Editing a minibinder against dephospho-CoA kinase

The target is dephospho-CoA kinase from Thermodesulfobacteriota, the enzyme that completes coenzyme A synthesis. Its binding site is mostly helical, taking in L31, the stretch from H88 to S96, the segment from V115 to M126, and Y171.

Target sequence: MLNVGLTGGIASGKSTVAAMFQNKGAYVIDLDELAHFVEEPDRPAWKAIVEHFGPDILNEDRTINRVELGSIVFKDHERLSLLNSIVHPAVVEEWSQRIEDIYKIDPCAIVISDVPLLIEAGMRHMVDVVILVHVSSREQIQRLMNRNKCSWEEAACRLESQMPIDAKIPYADIVIENRDSQEVTRRIVDDVWEDLIQRERKHRLNS

Starting 70-residue binder: MDEFELFKLMVEKIAENKLKKAKKEGNLEEAKKKLKEKFLKGAKEIAKDEGEAEEILLGLRPEIADEVFK

Predicted complex (target, then binder):
């Protein structure tokens, strides 16, 4: 099994590249999806959230009203910290369990996790391979303007709040340039996929 | 900065699973050495100085820190 950390920047196209890897046979783990999953009705995190915040935060179908809960924690750092102390451990346990379940089915699996702040959190040594999905900062701005219908100044301001994407290059084992058409990107992903298969074999045989 | 907590928990979970596997396979001391190297490298890459690197390592769960650094 090979544990791959997928990173990038705002508007770099990480989700597109992840989908291309999934079509090749990768197991993609989306941490935002895990956060929703662990908060499903009657799960331990759901029960703890309802116990602390009360049932008024529930929709009619007993799912959590994320708008209501979001408004409660938006201005209250202590309540946000409490919510995170419930959700984060549950996400980590589910993430670990899914990797274990994947290993039982496919001991040669290539698992791709979109792990926010992978480089900034010092996590790159805890995964087997780091993949950076890269576009220029100019392309990030253009894509963000088109997606959000915002000005150049607004898009540039959002990029300044994050680590520059070029500063991430030295931390990556593999860089996927996503500056051209999706067809060009898919061809790059095909080549990287063959490399990942070889890296998985070496990693598994050296264990 | 406050968004690091999820990733710290993931790092700790990876270490816990590796140590459990190494205990069963009888190679615990090798696994500890590898994890110690990884933790030190990660802390030095994200810290401003050696003092902050030490604070990051002290932030690890005691069970993990004792097993890896003792």

All structures and outcomes here are computed, and none is measured in a laboratory. Each mutant edits the best binder so far, called the parent sequence.

1. Does predicted binding rise after K13->R? No, it falls sharply. Binder K13, in helix 1, lies against target V92 and S96 and forms a salt bridge with E93. Arginine keeps the charge, yet the mutant has no reliable docked position. Its longer, broader side chain may fit poorly where lysine sits.

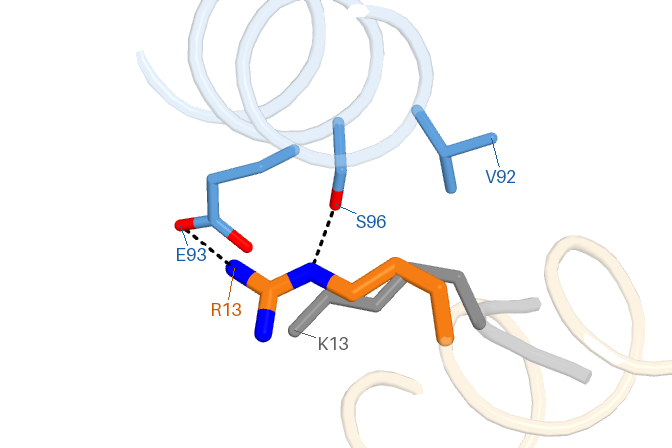
K13->R near target V92, E93 and S96, with the old side chain gray, the new one orange and target residues blue. Throughout, dashed lines are the polar contacts of just the one model drawn; the text counts only contacts that most of the models share.

2. After K41->H, how well is the binder expected to bind? Probably less well than before. This helix 2 position touches target H125 with either side chain, so the contacts leave the decline unexplained. Lysine's flexibility or charge may matter.

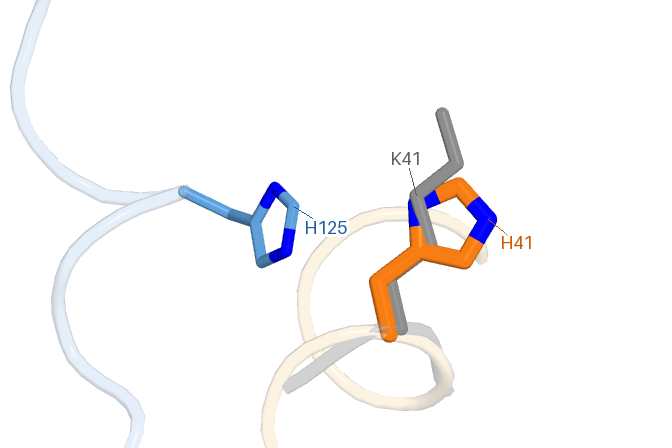
K41->H beside target H125.

3. What happens to predicted affinity when L6->M + K13->P + I46->A is introduced? It drops steeply, and the placement becomes uncertain. In the parent sequence, L6 meets target H88 and V91, K13 pairs with target E93, and I46 in helix 2 covers target A121 and G122. Proline removes a charge and can kink a helix, while alanine gives up nonpolar bulk, but no single edit can be blamed.

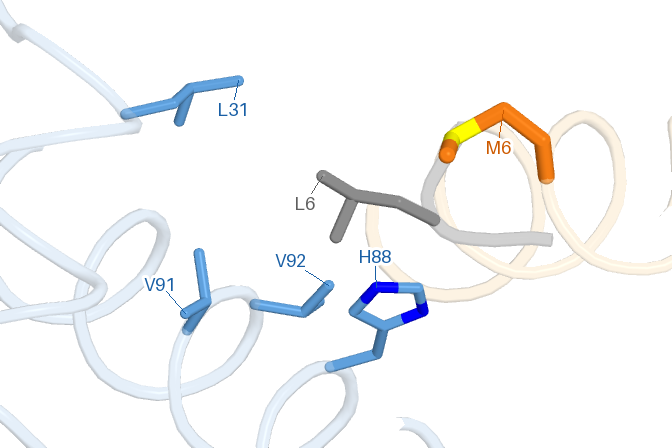
L6->M overlaid on the earlier pose, with target L31, H88, V91 and V92.

4. Would swapping the parent sequence for F7->Y + L9->I + K38->M improve modelled binding? No, it is a large setback, with no dependable binding arrangement. Binder F7 occupies a nonpolar patch of target V115, P116, L117, A121 and M123. Binder L9 rests on target H88 and P89, and K38 on target H125 and M126. The added hydroxyl, altered branching or lost charge could each contribute.

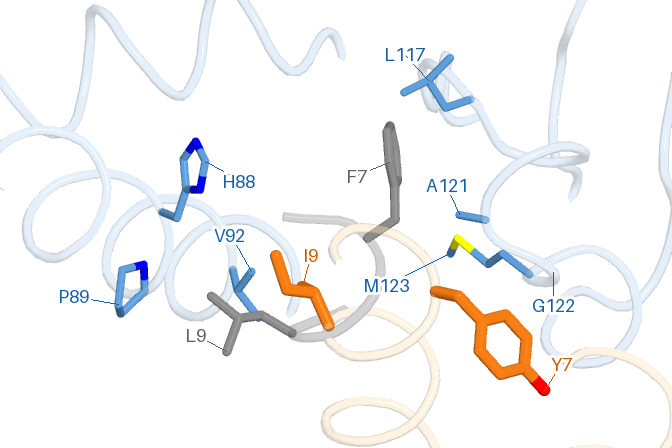
F7->Y + L9->I overlaid on the earlier pose, with target H88, P89, V92, L117 and A121 to M123.

5. Which is predicted to bind more strongly, V11->I or the parent sequence? The mutant appears stronger. Both side chains reach from helix 1 to target M123 and M126, and isoleucine's extra carbon plausibly fills the space by these methionines more snugly. I11 is carried forward.

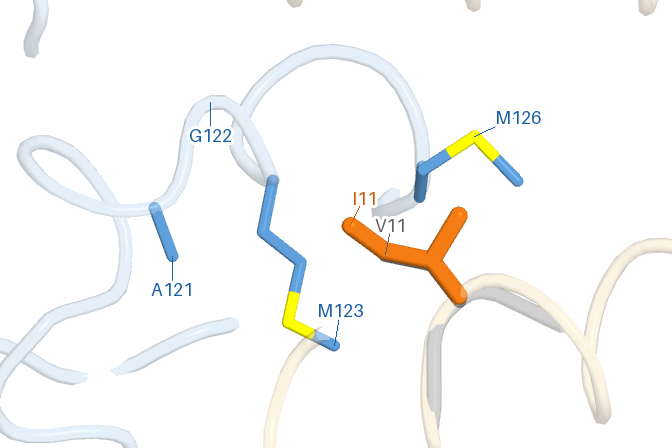
V11->I with target A121, G122, M123 and M126.

6. Does F7->W retain, exceed or fall short of the parent sequence's computed binding? It falls short. With I11 present, binder F7 touches target V115, L117 and A121. Tryptophan keeps these and adds target L31, but its larger ring may crowd the patch. An added contact need not mean a better fit.

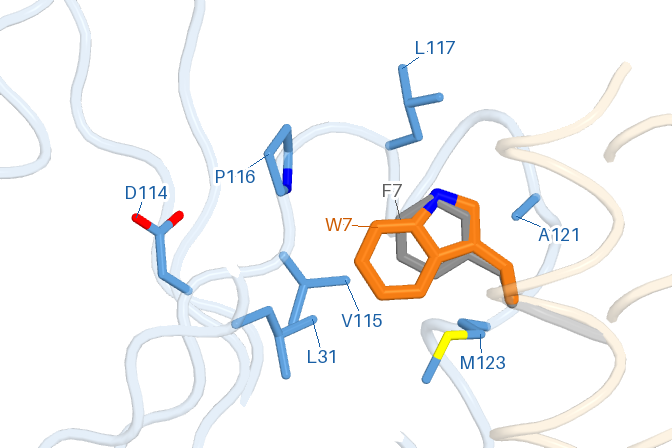
F7->W among target L31, D114 to L117, A121 and M123.

7. Does modelled binding rise after L60->Y? No, it stays about flat. Neither side chain at this binder loop position makes lasting contact with the target, which probably explains the indifference. The parent sequence keeps L60.

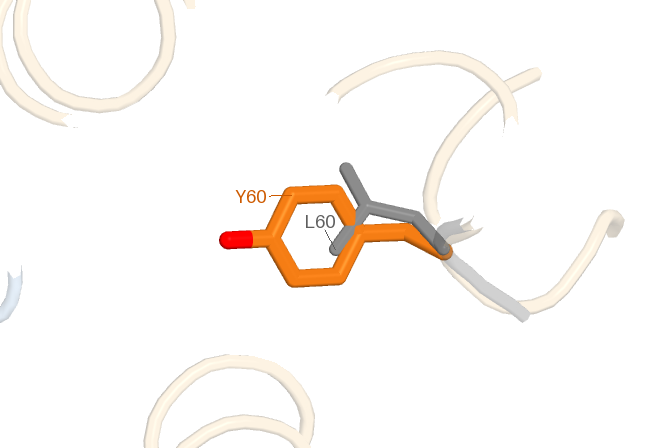
L60->Y, with no target residue close enough to draw.

8. After F7->P, how well is the binder predicted to bind? Probably better than before. Proline keeps only target A121 of the ring's partners, but binder M10 now reaches target V115. A smaller residue may let helix 1 settle more comfortably, and proline might be less disruptive this near the helix's start. P7 joins the parent sequence.

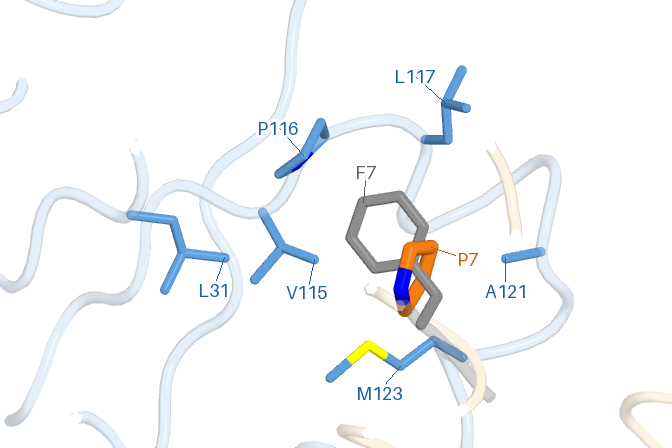
F7->P with target L31, V115 to L117, A121 and M123.

9. What happens to computed affinity when F39->V is introduced? It falls a long way. Valine still touches target M126 from helix 2, as phenylalanine does, but neighboring binder K38 loses its contact with that methionine. The large ring may support the local packing that positions this helix.

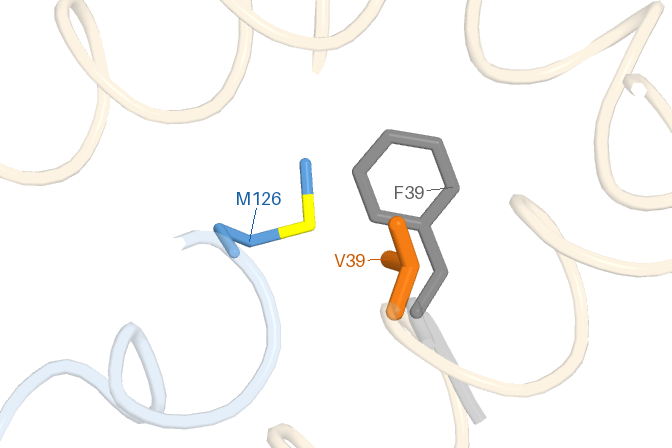
F39->V beside target M126.

10. Would replacing the parent sequence with L9->M improve predicted binding? No, it is a lateral change. Methionine lies on target H88 and P89 just as leucine does, suggesting that either nonpolar side chain can cover this surface. L9 stays.

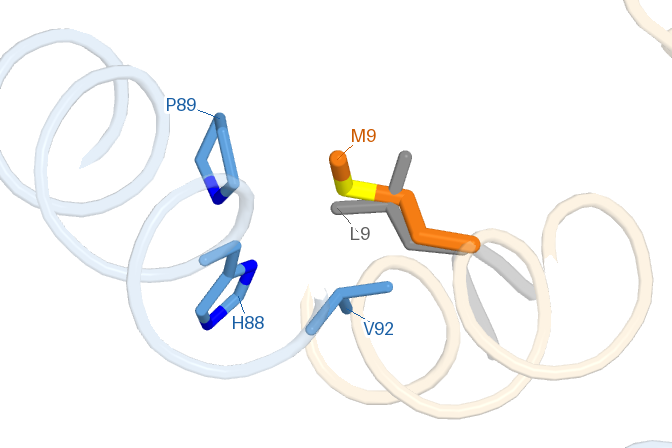
L9->M with target H88, P89 and V92.

11. Which is expected to bind more strongly, N17->R or the parent sequence? The parent sequence, by a wide margin. Binder N17 in helix 1 hydrogen-bonds to target S96. Arginine keeps that link and adds one to the serine's backbone, yet binder E3 and F4 lose target L117, and binder E45 loses target Y171. Accommodating the long side chain may shift the whole binder.

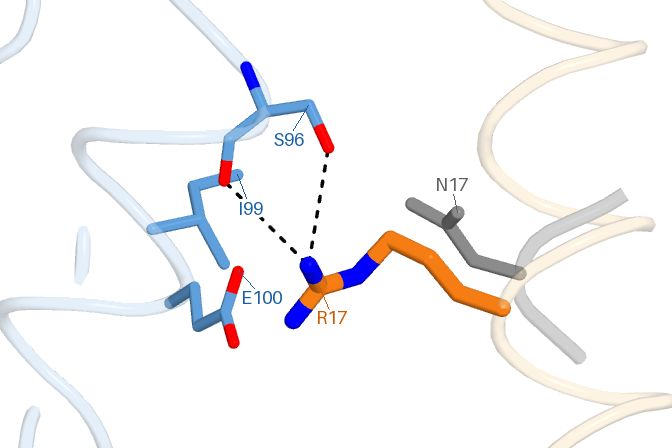
N17->R near target S96, I99 and E100.

12. Does P7->V + L40->I + L58->R retain, exceed or fall short of the parent sequence's predicted binding? It exceeds it. Where proline touches only target A121, valine also reaches V115 and M123, and binder E3 gains target P116. Binder positions 40 in helix 2 and 58 in helix 3 have no sustained target contact before or after. Valine's compact fit is a plausible cause, but its effect is not isolated. All three edits are carried forward.

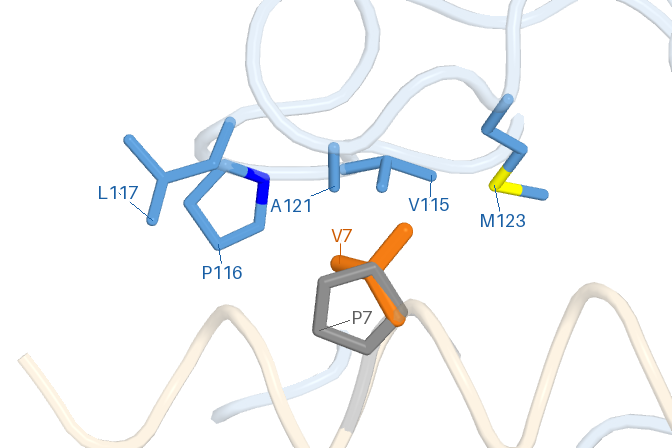
P7->V with target V115 to L117, A121 and M123.

13. Does computed binding rise after E45->K? No, it falls greatly, and the mutant cannot be placed with confidence. From helix 2, binder E45 forms a salt bridge with target R124, hydrogen-bonds to H125 and leans on Y171. Reversing the charge likely turns attraction to the arginine into repulsion.

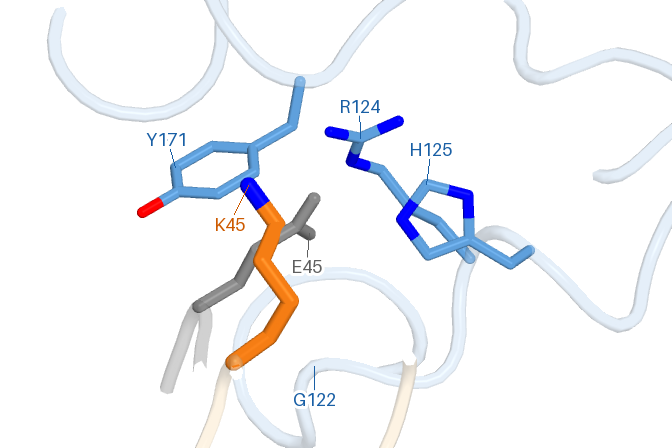
E45->K with target G122, R124, H125 and Y171.

14. After L6->S, how well is the binder expected to bind? Probably far less well, and its position on the target is unresolved. Leucine in helix 1 covers target H88 and V91. Small, polar serine presumably cannot replace that nonpolar packing.

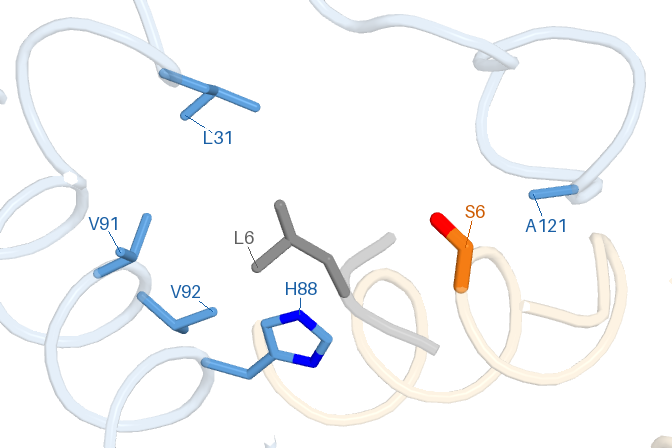
L6->S overlaid on the earlier pose, with target L31, H88, V91, V92 and A121.

15. What happens to predicted affinity when E3->D is introduced? It holds roughly steady. The shorter acid, early in helix 1, still meets target P116 and L117. Binder M1 gains target H88 while binder V7 loses target V115, changes that may offset each other. E3 is kept.

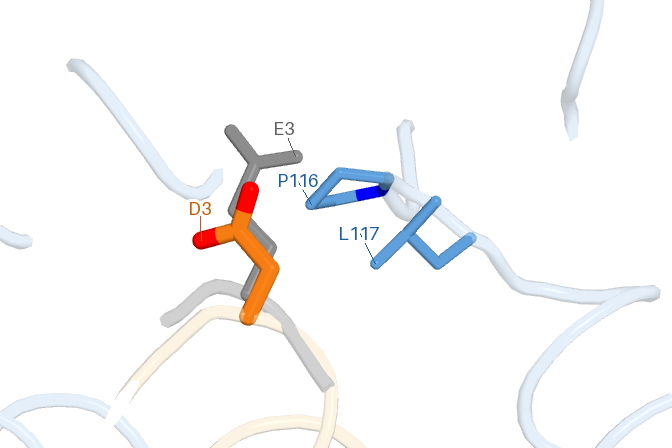
E3->D beside target P116 and L117.

The best design overall is mutant 12, which differs from the start by F7->V + V11->I + L40->I + L58->R. It is predicted to bind far better than the starting binder, with a confidently modelled interface.

Final sequence: MDEFELVKLMIEKIAENKLKKAKKEGNLEEAKKKLKEKFIKGAKEIAKDEGEAEEILRGLRPEIADEVFK

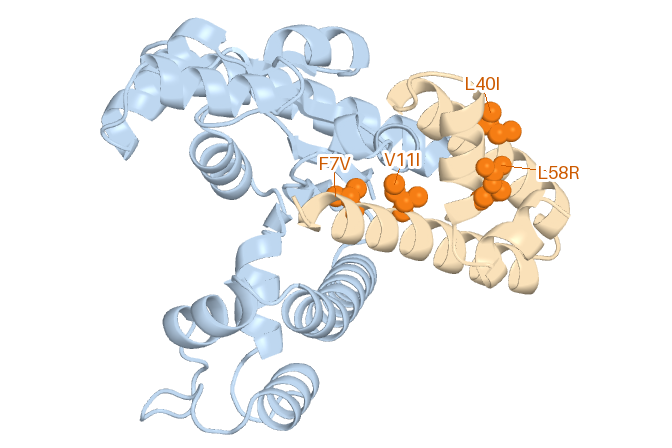
The final complex, with the target pale blue, the binder pale orange and side chains that differ from the start as orange spheres.

For this target, the predictions favor a well-fitted nonpolar face on helix 1. That means leucine at binder position 6 against target H88 and V91, a compact residue such as valine at 7 by target V115, A121 and M123, and isoleucine at 11 against target M123 and M126. Position 9 accepts leucine or methionine. Binder F4, M10, I14 and I46 complete the packing, though none is tested alone.

Around that core, the predictions favor lysine at binder position 13 for target E93, asparagine at 17 for target S96, lysine at 41 by target H125, and glutamate at 45 for target R124 and H125. Phenylalanine is preferred to valine at 39, while the substitutions tried at 3 and 60 make little difference. They argue against bulky rings at 7, a small polar residue at 6, arginine at 13 or 17, and a positive charge at 45.